Designing a nanobody against UPF0122 protein HEPPS_02230

The nanobody covers a mostly helical surface of UPF0122 protein HEPPS_02230 from Candidatus Hepatoplasma crinochetorum, where hydrophobic side chains lie among polar and charged ones. All structures and binding outcomes here are computed, not measured.

Target sequence: MNIKKINKLSKLTKYFDLYKLLLTEKQQQLFELYYFKDYSLTEIASFHNVSRTSVYDILKTAERNLVDLENKLKLNEINEELIKLIDKIEDKKLRDDFFNLLKKY

Starting binder: QVQLVESGGGLVQPGGSLRLSCVDSRSISNYRLSNWYRQAPGKERELVAALLSSGSTAYADSVKGRFTISRDNAKNTVYLQMRDLKPEDTAVYYCNLQRRRSYLLDPWGQGTQVTVSS

Each step alters the best design so far. CDR1, CDR2 and CDR3 are the binder's recognition loops.

Step 1. Problem: What follows from tyrosine in place of both Asn35 (CDR1) and Leu52 (CDR2), with alanine in place of Ser102 and valine in place of Tyr103 (CDR3)? Solution: The design ranks far lower. Originally, Leu52 rests against target Met1 and Ser102 hydrogen-bonds to the backbone of target Lys14, while the other two make only faint contacts. The variant cannot be placed reliably, so the cause is unclear.

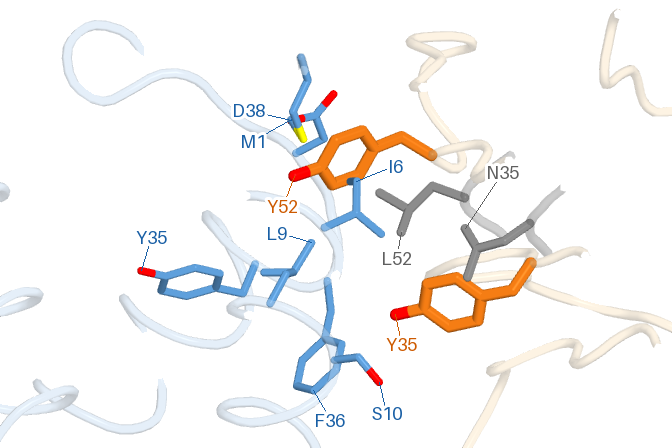
Tyrosine in place of binder Leu52 and Asn35, with old side chains gray, new ones orange, and target residues, including Met1 and Ile6, blue. Throughout, dashed lines are the polar contacts of just the one model drawn; a bond that most other predictions lack is treated as absent in the text.

Step 2. Problem: How does tryptophan in place of Leu33 in CDR1 fare? Solution: Predicted binding is greatly reduced. Leucine lies against target Ile6, whereas tryptophan yields no dependable model of the complex. Its double ring is probably too bulky here.

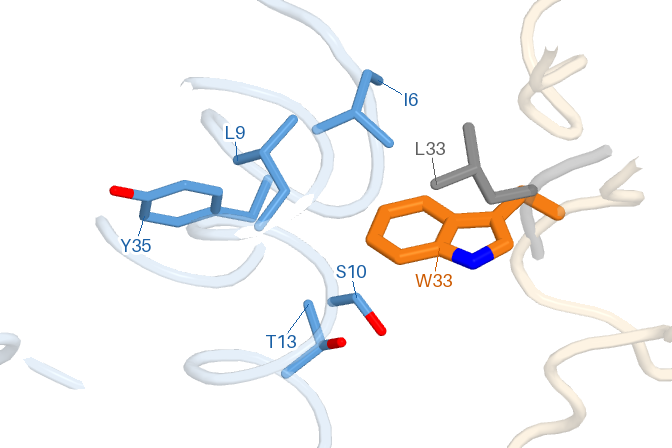
Tryptophan in place of binder Leu33, near target Ile6, Leu9 and Ser10.

Step 3. Problem: What if CDR3 takes glycine in place of Arg101, glutamate in place of Ser102, proline in place of Tyr103 and glycine in place of Leu104? Solution: The design ranks higher, and all four changes are kept. The binder shifts, giving up Ser102's bond to target Lys14 and Leu104's contact with target Lys103. Where tyrosine only grazed the surface, Pro103 nestles against target Lys14, Asp17 and Leu18. The backbones of Gly101 and Pro103 hydrogen-bond to target Asp17 and Asn79, respectively. Flexible glycines around a rigid proline may let the loop fit more closely.

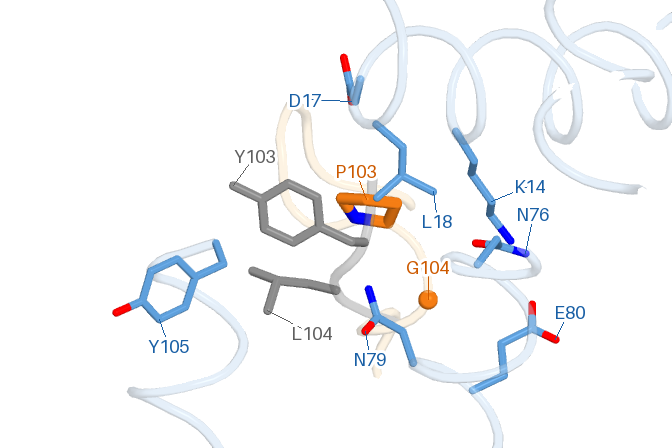
Proline in place of binder Tyr103 and glycine in place of Leu104, near target Lys14, Asp17, Leu18 and Asn79.

Step 4. Problem: What comes of phenylalanine in place of Leu33, valine in place of Leu52, histidine in place of Ser56 and proline in place of Leu105, spanning all three loops? Solution: Predicted binding is sharply reduced. The three leucines cover hydrophobic target residues, including Ile6, Met1 and Phe99, and Ser56 hydrogen-bonds to target Asp38. No trustworthy arrangement emerges afterward, and no single change can be blamed.

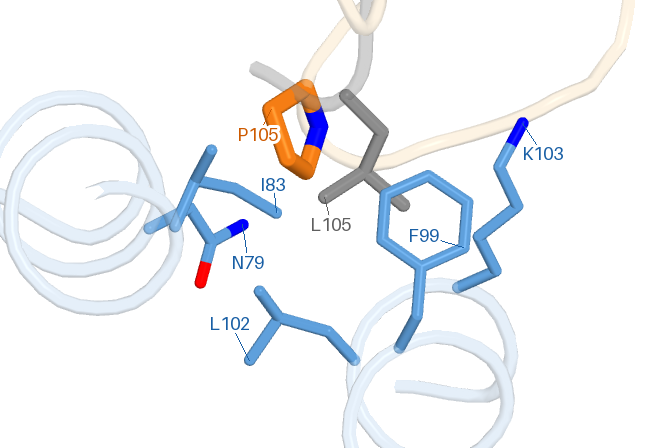
Proline in place of binder Leu105, near target Ile83, Phe99 and Leu102.

Step 5. Problem: What about leucine in place of Arg32 (CDR1) and glycine in place of Ala58 (CDR2)? Solution: Predicted binding is improved, and both changes carry forward. Leu32 keeps arginine's contacts with target Thr13 and Phe36 and adds Leu9. The salt bridge to target Asp17 passes to binder Arg100, which also pairs with target Glu32. Gly58 touches target Met1 and Ile6 less than alanine does. The gain may reflect a better division of hydrophobic and charged roles, though neither change is tested alone.

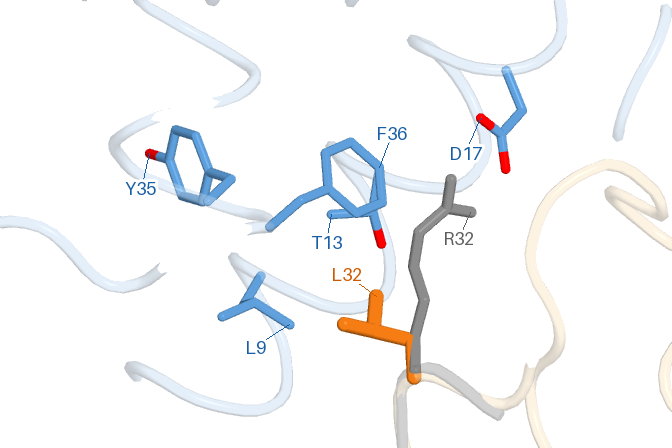
Leucine in place of binder Arg32, near target Leu9, Thr13, Asp17 and Phe36.

Step 6. Problem: What happens across the loops with valine in place of Leu32, asparagine in place of Leu52, proline in place of Tyr59 and aspartate in place of Arg100? Solution: This variant ranks much lower. Its position on the target is uncertain. Aspartate would plausibly repel target Asp17 and Glu32, Arg100's partners, but losing two packing leucines or constraining the backbone could also matter.

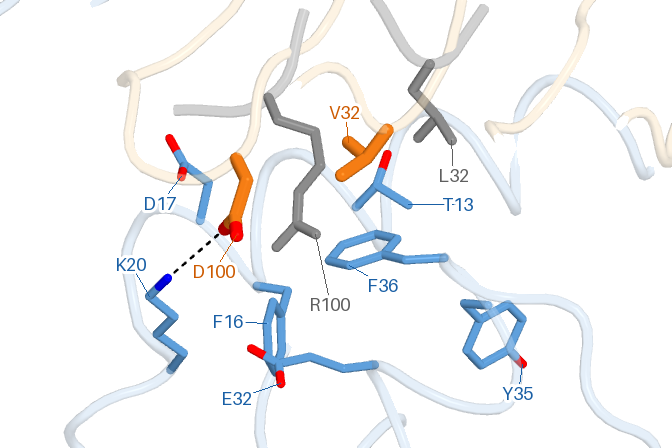
Aspartate in place of binder Arg100 and valine in place of Leu32, near target Asp17, Glu32 and Phe36.

Step 7. Problem: How does the design respond to phenylalanine in place of Leu33 (CDR1) and glutamine in place of Gly104 (CDR3)? Solution: It ranks far lower. Like leucine, Phe33 meets target Ile6, Leu9 and Ser10. Gln104 trades a backbone hydrogen bond to target Asn76 for contact with Lys14, while binder Pro103 loses its hold on target Lys14, Asp17 and Asn79. A disturbed CDR3 is a likely cause, although the larger ring may contribute.

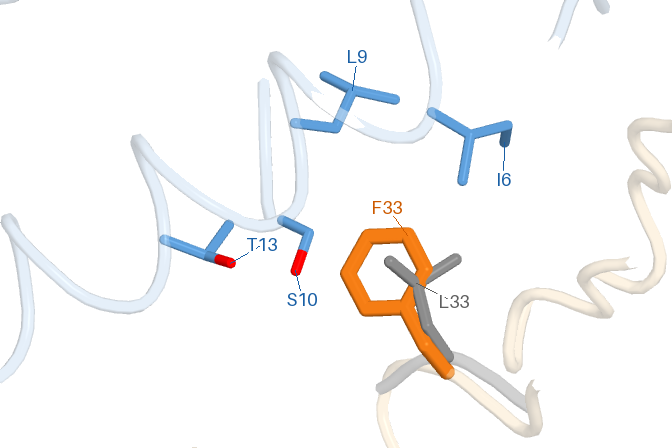
Phenylalanine in place of binder Leu33, near target Ile6, Leu9 and Ser10.

Step 8. Problem: In CDR2, what is the effect of arginine in place of Leu52 and aspartate in place of Gly58? Solution: Predicted binding is essentially unchanged, and neither is kept. Arg52 forms a salt bridge with target Asp38, and Asp58 takes over leucine's contacts with target Met1 and Ile6. However, Arg52 approaches the positive target Lys5, and binder Arg100 loses its bridge to target Asp17. Gains and losses may cancel.

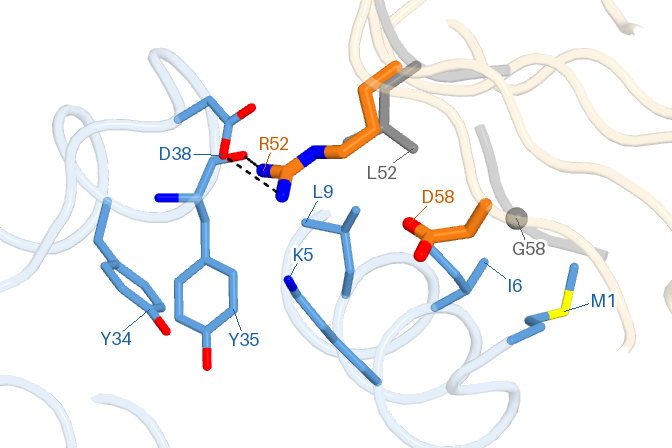
Arginine in place of binder Leu52 and aspartate in place of Gly58, near target Met1, Lys5, Ile6 and Asp38.

Step 9. Problem: What does asparagine in place of Ser54 in CDR2 do? Solution: The design ranks about level, so serine stays. Both small polar side chains hydrogen-bond to target Asp38, apparently serving equally well.

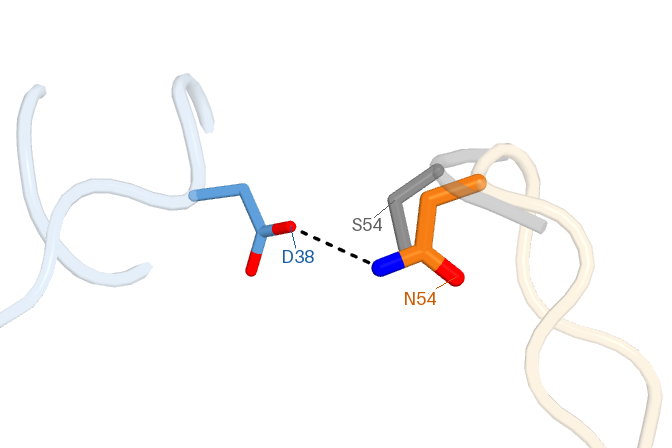
Asparagine in place of binder Ser54, beside target Asp38.

Step 10. Problem: How does asparagine in place of Asp106 in CDR3 compare? Solution: Predicted binding is about the same, and aspartate remains. A salt bridge to target Lys14 fades to a glancing contact, suggesting that this charge pair adds little.

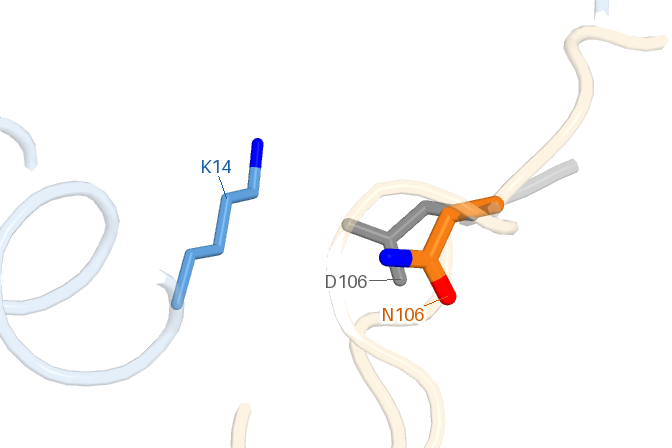
Asparagine in place of binder Asp106, beside target Lys14.

Step 11. Problem: What results from alanine in place of Ser56 in CDR2? Solution: The ranking hardly moves, and the change is dropped. In the best design so far, Ser56 only brushes target Met1 and Asp38, and alanine brushes just Met1. The hydroxyl seems dispensable.

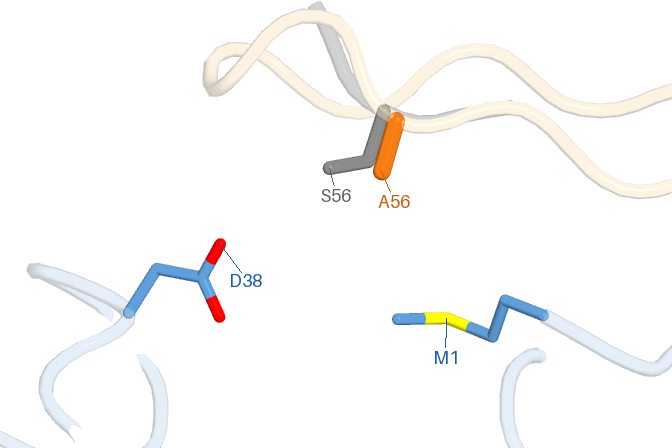
Alanine in place of binder Ser56, near target Met1 and Asp38.

Step 12. Problem: What if CDR3 has leucine in place of Arg100 and glutamate in place of Asp106? Solution: Predicted binding is reduced. Leu100 retains contact with target Phe36 but cannot form salt bridges with Asp17 and Glu32. Glu106 lets go of target Lys14, as do binder Gln98 and Pro103. Since step 10 loses the Asp106 bridge at little cost, removing arginine is the likelier cause.

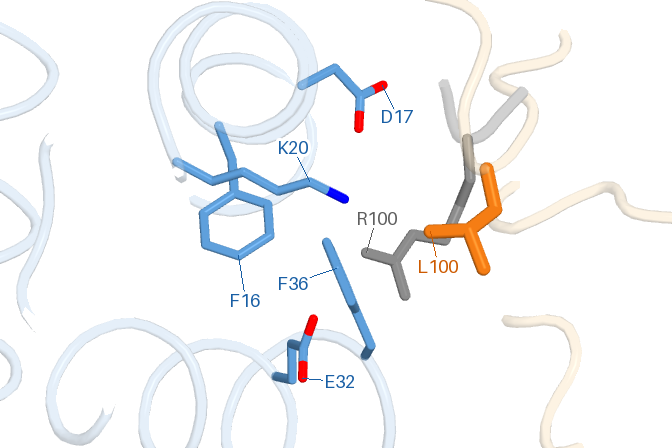
Leucine in place of binder Arg100, near target Asp17, Glu32 and Phe36.

Step 13. Problem: Where does leucine in place of both Tyr59 (CDR2) and Gln98 (CDR3) leave the design? Solution: It ranks about the same, and neither change is adopted. Binder position 59 stays peripheral. Leu98 leans on target Thr13, replacing glutamine's hydrogen bonds to Ser10 and Thr13. Nearby contacts rearrange, with binder Pro103 reaching target Leu102 and Lys103, so new packing may offset the lost bonds.

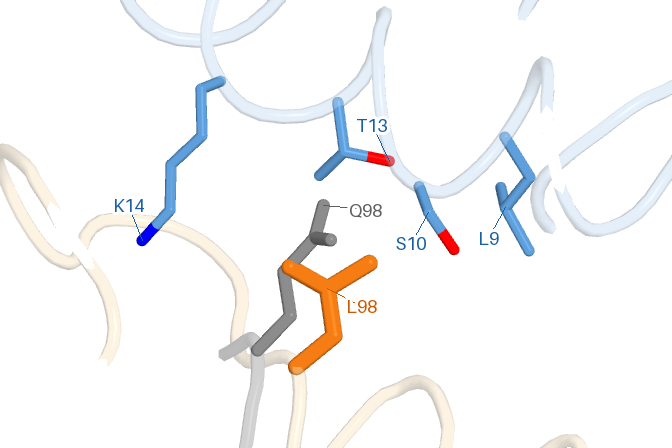
Leucine in place of binder Gln98, near target Ser10, Thr13 and Lys14.

Step 14. Problem: What do phenylalanine in place of Leu52 (CDR2) and valine in place of Arg100 (CDR3) bring? Solution: Predicted binding is greatly reduced. Phe52 leaves target Met1 and Ile6 for Leu9, Phe36 and Asp38. Val100 lacks both of arginine's salt bridges, and CDR3 loses backbone bonds to target Asn76 and Asn79. This again suggests a need for arginine, without isolating it.

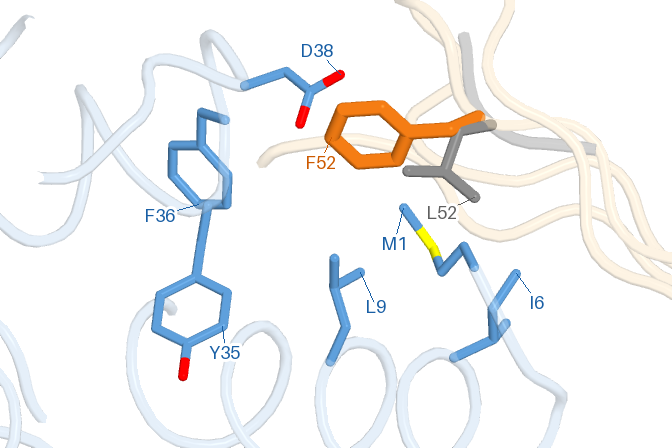
Phenylalanine in place of binder Leu52, near target Met1, Ile6, Leu9 and Phe36.

Step 15. Problem: How does alanine in place of Tyr31 in CDR1 turn out? Solution: It ranks higher and is kept. Neither side chain touches the target consistently, and binder Leu105 loses contact with target Ile83. The contacts do not explain the gain.

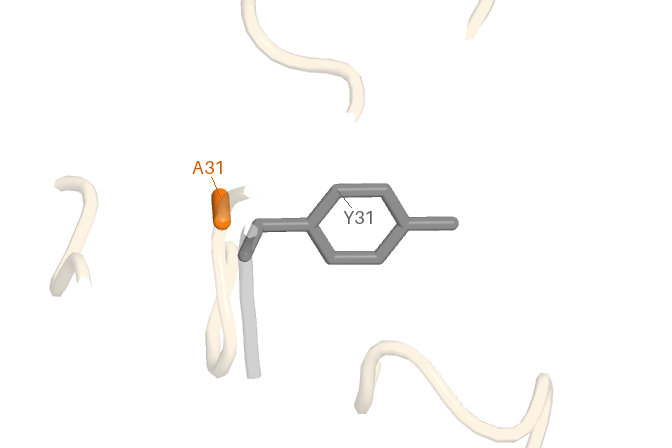
Alanine in place of binder Tyr31, with no target residue close enough to draw.

Step 16. Problem: What is the outcome of valine in place of Ala50 in CDR2? Solution: The design ranks far lower. Both residues sit against target Ile6, but binder Arg26, Ser56 and Asp106 lose their respective interactions with target Phe99, Asp38 and Lys14. Branched valine may crowd a tight spot and displace the binder.

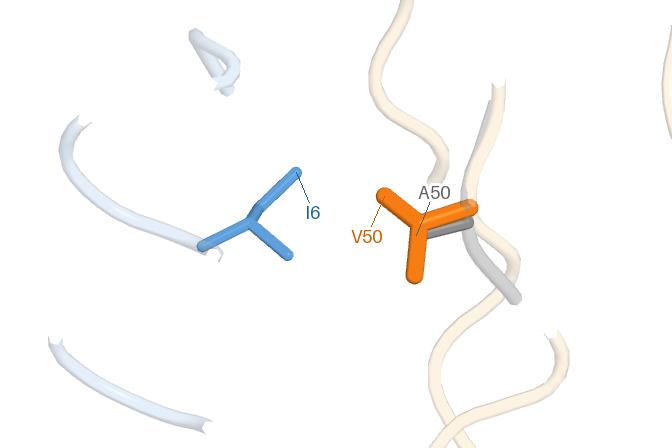
Valine in place of binder Ala50, beside target Ile6.

The best design overall comes from step 15 and ranks far higher than the start, with a confidently predicted interface. Its new residues are Ala31, Leu32, Gly58, Gly101, Glu102, Pro103 and Gly104.

Final binder: QVQLVESGGGLVQPGGSLRLSCVDSRSISNALLSNWYRQAPGKERELVAALLSSGSTGYADSVKGRFTISRDNAKNTVYLQMRDLKPEDTAVYYCNLQRRGEPGLDPWGQGTQVTVSS

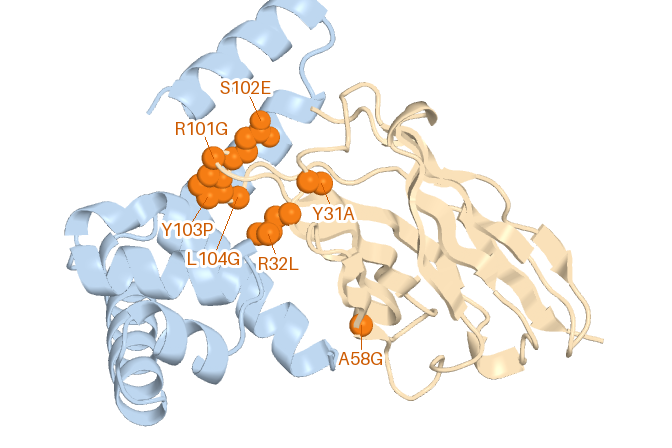
The final complex, with the target pale blue, the binder pale orange and side chains that differ from the start as orange spheres.

The predictions favor compact hydrophobic side chains over the target's first helix. Binder Leu33, Ala50, Leu52 and framework Leu47 surround target Ile6, while binder Leu32 covers target Thr13 and Phe36. They also favor a long positive side chain at binder position 100, reaching target Asp17 and Glu32. In the adjoining Gly101 to Gly104 stretch, proline supplies packing and the backbone bonds to target Asp17, Asn76, Asn79 and Glu80, with binder Leu105 resting on target Leu102.

Alanine is preferred to tyrosine at binder position 31. Positions 54, 56, 98 and 106 tolerate some variation, and 52 accepts arginine alongside Asp58. The clearest things to avoid for predicted binding are tryptophan at 33 and valine at 50. Combined changes also argue against phenylalanine at 33, glutamine at 104 and removing the positive charge at 100.